# Nanobody substitutions against a Myxococcia glyoxalase-family protein

The target is a glyoxalase/bleomycin resistance/dioxygenase family protein from Myxococcia.

Target sequence: MTTGRVATLTFTKLVVDDLDAMCDYYCAVFGLHPGTRERFDDGVGGEPIEEVALVAKPEDLFGSISLMKFESRPPPRPDEVILGFTTPDLPALLDRVRRFGGAPLGKVKDIPLHGIRVAFARDPEGHLCELVELQA

Starting nanobody, numbered sequentially: EVQLVESGGGLVQPGGSLRLSCAASGFDFDYYFMAWFRQAPGKEREFVAESLDEPYLYYGASVVGRFTMSRDDSKNTVYLQMNSLRAEDTAVYYCAAREFGSGPGSYDYWGQGTLVTVSS

All structures and binding effects described here are computed predictions, not measurements.

## Y58L+G101D

Problem: How does the starting nanobody respond to Y58L+G101D?

Solution: The calculation strongly disfavors this mutant and finds no reliable pose. Originally, Y58 in CDR2 rests against target H33, while the backbone of G101 in CDR3 hydrogen-bonds to target A21 and D24. An aspartate might crowd that helix or repel D24, but neither substitution is tested alone.

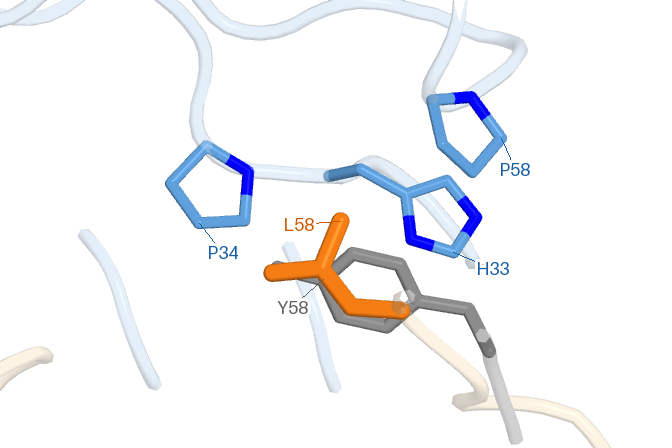
Y58L near target H33, P34 and P58, with the old side chain gray, the new one orange and target residues blue. In every panel, a dashed line is a polar contact in that particular model; the discussion ignores those that don't recur across predictions.

## Y58N

Problem: What does Y58N do by itself?

Solution: It is favored and becomes the current lead. Asparagine keeps the packing against H33, in a target loop, and adds a hydrogen bond to it. A small amide apparently suits this histidine better than a large ring.

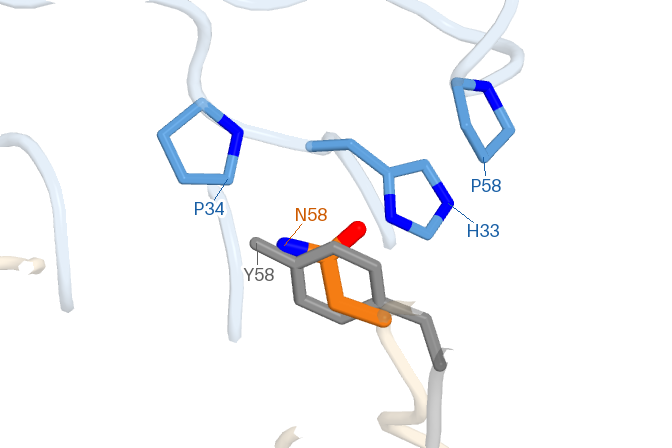
Y58N beside target H33, P34 and P58.

## F33L+G101Y+S102K

Problem: Can the current lead accommodate F33L+G101Y+S102K?

Solution: The mutant is heavily disfavored, with no dependable pose. In the lead, F33 in CDR1 leans on target D24, and the backbones of G101 and S102 hydrogen-bond to it. Bulkier CDR3 side chains may obstruct this close approach.

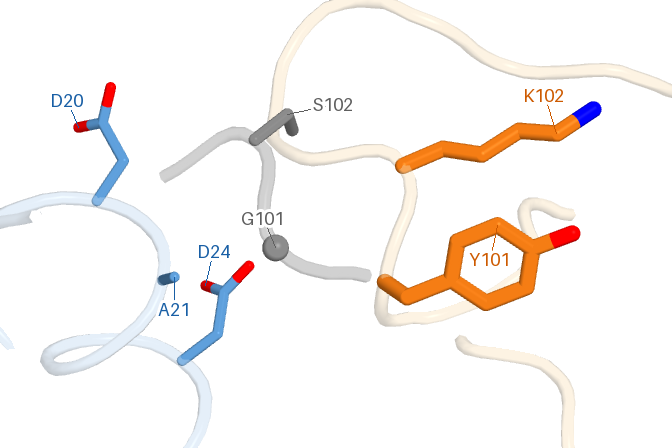
G101Y and S102K near target D20, A21 and D24.

## F33Y+G101Y

Problem: What happens with F33Y+G101Y?

Solution: The calculation strongly disfavors the pair and cannot place it confidently. F33Y adds only a hydroxyl to the ring on target D24, whereas G101Y puts a whole ring where the backbone meets the helix. That makes G101Y the likelier, though unproven, cause.

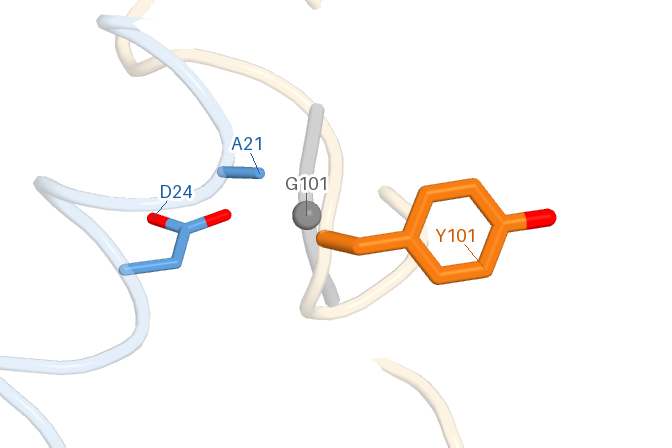
G101Y overlaid on the earlier pose, with target A21 and D24.

## F33K+P55W+S102H

Problem: How does F33K+P55W+S102H compare with the current lead?

Solution: It is disfavored. K33 loses the phenylalanine's contact with target D24, although W55 still packs on target R96 and H102 keeps the backbone bond to D24. Elsewhere, binder N58 stops packing on H33, R98 loses its salt bridge to D24, and binder F100 leaves Y25, suggesting a shifted interface.

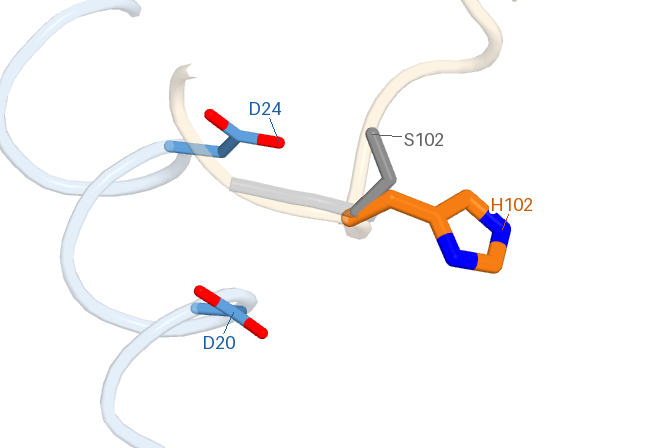
S102H beside target D20 and D24.

## D30W+L57H+G103H

Problem: What follows from D30W+L57H+G103H?

Solution: This mutant is strongly disfavored and has no trustworthy pose. In the lead, D30 makes a backbone hydrogen bond to target R99, L57 grazes H33, and the G103 backbone bonds to D24. Crowding at 103 or lost negative charge near R99 could each contribute.

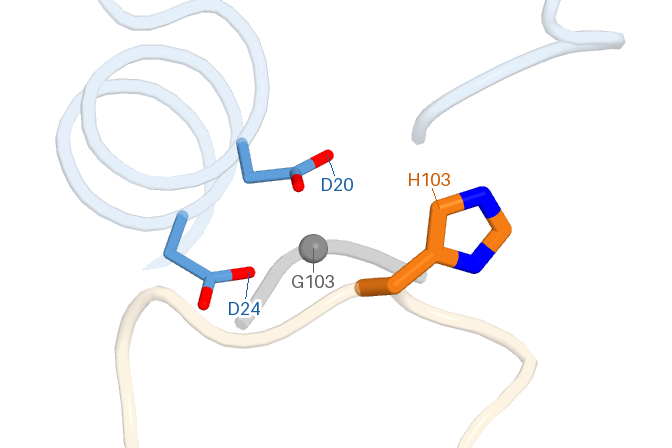
G103H near target D20 and D24.

## Y59N+R98N+F100L

Problem: How does Y59N+R98N+F100L fare?

Solution: The calculation disfavors it by a wide margin, leaving the pose unresolved. Binder Y59 has no stable contact to lose. However, R98N removes the charge that pairs with target D24, and F100L removes a ring lying against target D24, Y25 and F100.

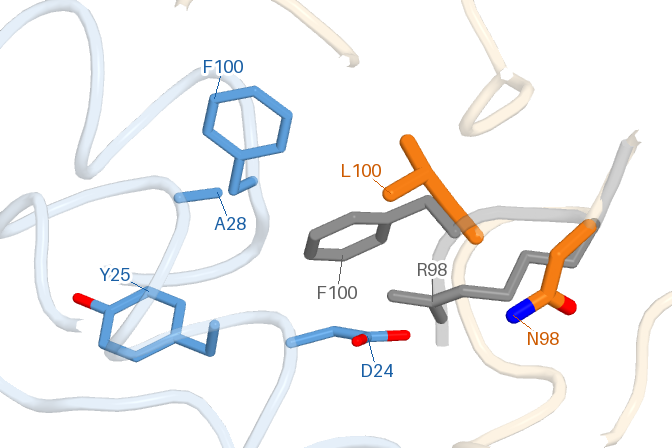
F100L and R98N overlaid on the earlier pose, with target D24, Y25, A28 and F100.

## F100L

Problem: What is the effect of binder F100L alone?

Solution: It is strongly disfavored. Leucine still touches target D24 and F100 but not Y25, and binder D30 loses its backbone bond to R99. This aromatic patch seems to need a ring's reach and flat surface.

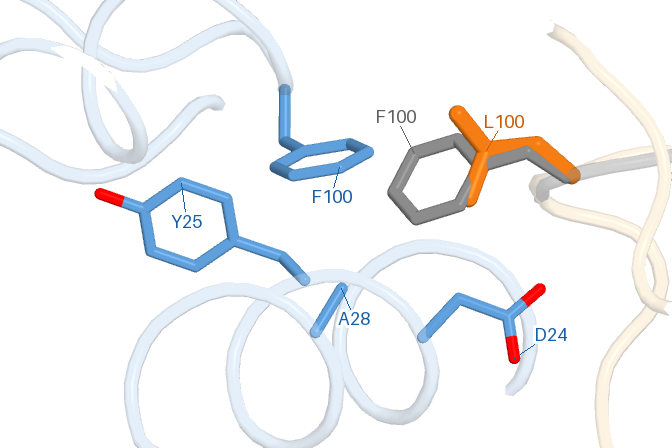
Binder F100L among target D24, Y25, A28 and F100.

## P55E+L57I+F100Y

Problem: What does P55E+L57I+F100Y bring?

Solution: The calculation favors this mutant, making it the current lead. E55 keeps the packing on target R96 and adds a salt bridge. Y100 retains the ring contacts and gains hydrogen bonds to the backbone of target Y25 and F100. I57, like leucine, only brushes H33, and binder D30 loses its backbone bond to R99. The new polar contacts plausibly explain the gain, but their shares are unknown.

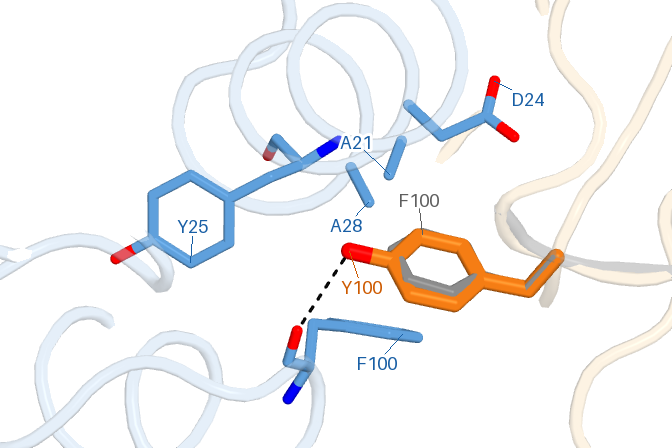
Binder F100Y with target A21, D24, Y25, A28 and F100.

## G103N+P104L

Problem: How does CDR3 respond to G103N+P104L?

Solution: The pair is heavily disfavored. N103 trades the backbone bond to target D24 for a faint contact with D20. L104 keeps proline's contact with C23 and makes a backbone bond to D20, but loses P34. Binder Y100, G101 and S102 also lose hydrogen bonds, so the glycine and proline may shape the whole loop.

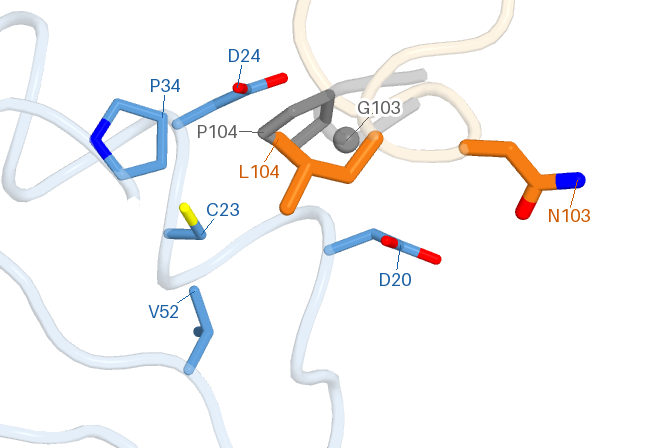
G103N and P104L near target D20, C23, D24, P34 and V52.

## Y31S+G101D

Problem: Where does Y31S+G101D stand against the current lead?

Solution: It is strongly disfavored, and no convincing pose emerges. Y31 in CDR1 packs on target R99 and F100 and hydrogen-bonds to the R99 backbone, contacts that serine is probably too short to keep. G101D again brings an acid near target D24.

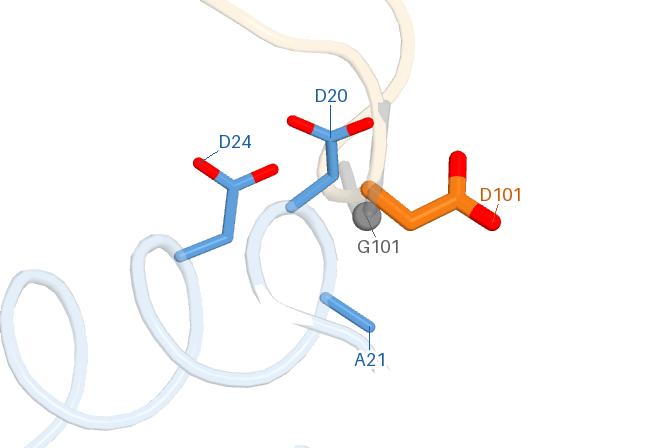
G101D overlaid on the earlier pose, with target D20, A21 and D24.

## Y100L

Problem: What does binder Y100L do in this background?

Solution: The calculation strongly disfavors it. Leucine keeps contact with target D24 and F100 but gives up the packing on Y25 and the hydrogen bonds to the target backbone. As with F100L, hydrophobicity alone appears insufficient.

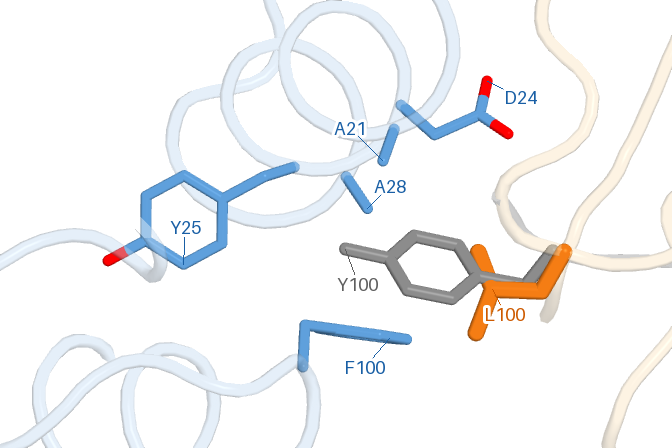
Binder Y100L with target A21, D24, Y25, A28 and F100.

## F33D+Y59H+P104E

Problem: What comes of F33D+Y59H+P104E?

Solution: This mutant is sharply disfavored and cannot be positioned reliably. In the lead, F33 rests on target D24, Y59 skims P58, and P104 lies against C23 and P34. Replacing two nonpolar contacts with acids near an acidic helix could cause repulsion.

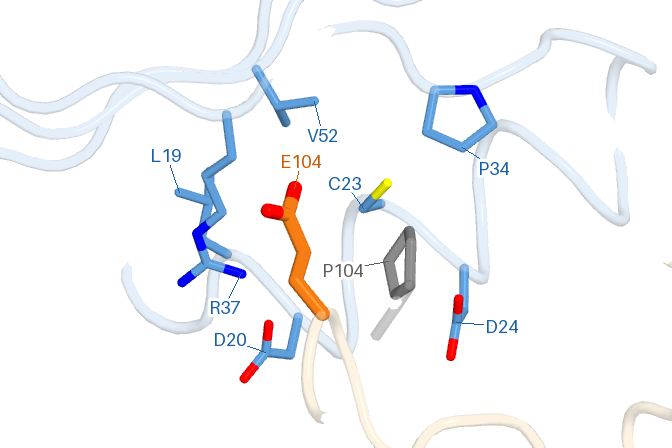
P104E overlaid on the earlier pose, with nearby target residues including D20, C23, D24 and P34.

## Y31F+N58Y

Problem: How is Y31F+N58Y judged?

Solution: The calculation heavily disfavors it and yields no confident pose. Y31F removes the hydroxyl, presumably the link to the target R99 backbone, and N58Y removes the amide that bonds to H33. The starting nanobody has a pose with Y58, so the contacts do not fully explain so large a drop.

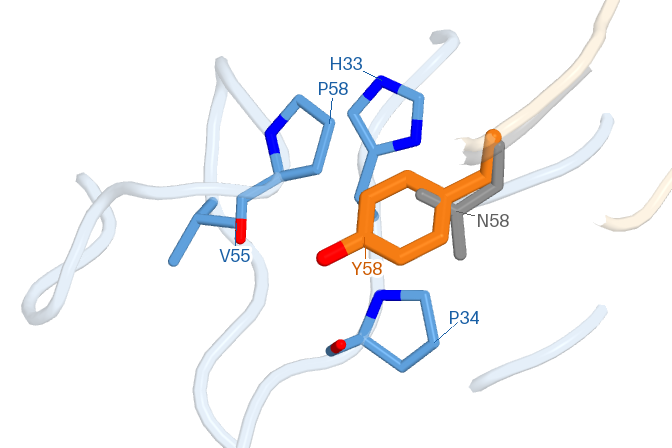
N58Y overlaid on the earlier pose, with target H33, P34, V55 and P58.

## Y31F+G105D

Problem: What about Y31F+G105D?

Solution: The mutant is favored and takes over as the current lead. F31 still packs on target R99 and F100, without the hydrogen bond. D105 lightly touches target R37, where glycine had no lasting contact. Charge attraction may help, but the contacts do not clearly explain the gain. Since F31 is tolerated here, N58Y looks the likelier liability in the previous mutant.

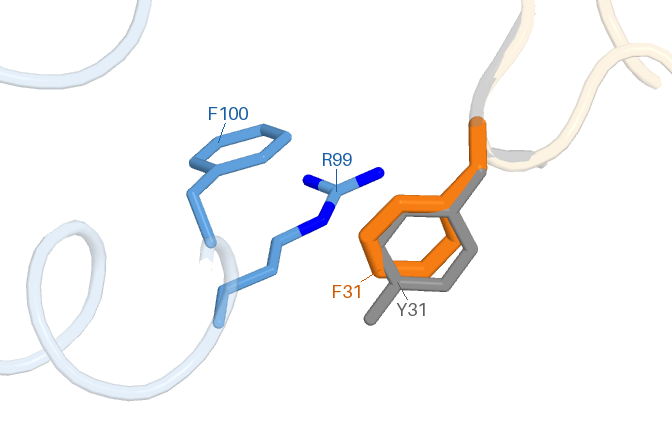
Y31F against target R99 and F100.

## Y56H

Problem: What does Y56H change in CDR2?

Solution: It is strongly disfavored by the calculation. Y56 packs on target C27 and G31 and hydrogen-bonds to the L32 backbone, whereas histidine keeps only G31. The shorter side chain probably cannot span this junction of helix and loop.

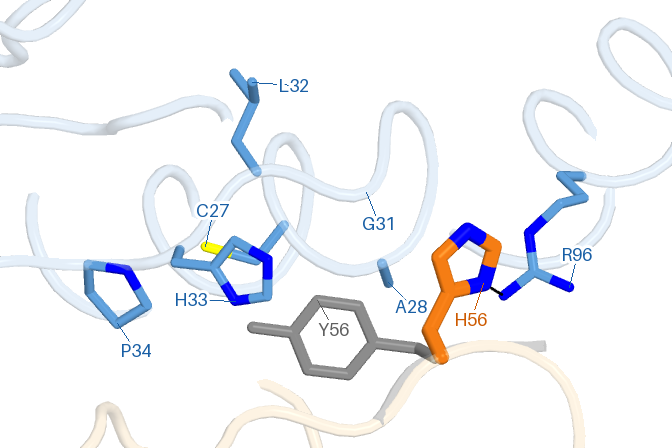
Y56H with nearby target residues including C27, G31 and L32.

## G101E+G103A

Problem: How does the current lead take G101E+G103A?

Solution: The calculation strongly disfavors this pair, with no reliable pose. Both glycines hydrogen-bond to target D24 through their backbones. Side chains may crowd the helix or restrict the loop's shape, and glutamate adds a like charge.

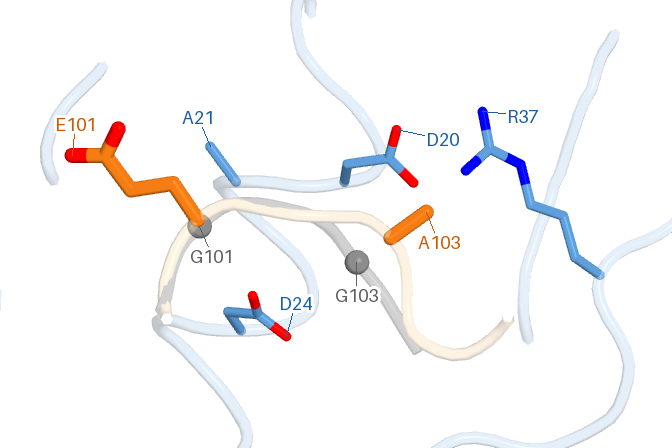
G101E and G103A overlaid on the earlier pose, with target D20, A21, D24 and R37.

## The resulting design

The best design carries Y31F+P55E+L57I+Y58N+F100Y+G105D. The calculation strongly favors it over the start, and its predicted interface is moderately confident.

Final sequence: EVQLVESGGGLVQPGGSLRLSCAASGFDFDFYFMAWFRQAPGKEREFVAESLDEEYINYGASVVGRFTMSRDDSKNTVYLQMNSLRAEDTAVYYCAAREYGSGPDSYDYWGQGTLVTVSS

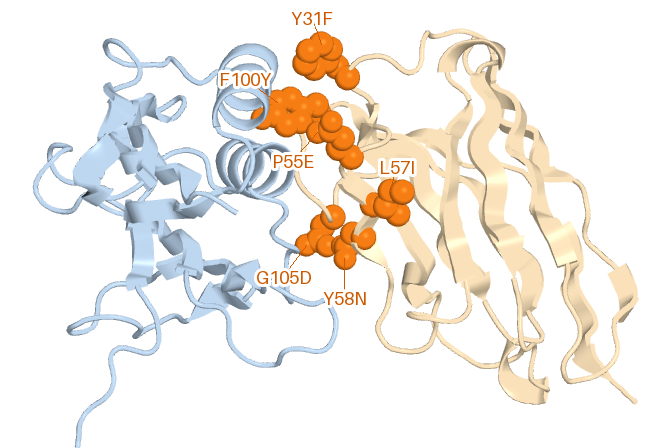
The final complex, with the target pale blue, the binder pale orange and side chains that differ from the start as orange spheres.

## What this target wants

The predictions favor surrounding target D24 with a salt bridge from binder R98, packing from F33 and backbone hydrogen bonds from residues 101–103. They favor keeping G101, G103 and the P104 that rests on target C23 and P34. Every mutant replacing one of these three is strongly disfavored, although each carries more than one substitution.

Aromatic rings suit binder position 100, against target Y25 and F100, and position 31, against target R99 and F100. Tyrosine at 100 also bonds to the target backbone. In CDR2, the predictions favor tyrosine at 56 for target C27, G31 and L32, and asparagine at 58 for H33. Acidic binder residues D30, D53 and E55 complement target R96 and R99 in the final model.

The clearest things to avoid are leucine at binder position 100 and histidine at 56, each strongly disfavored alone. With less certainty, the predictions also argue against bulk at the two CDR3 glycines and new acids facing target D24.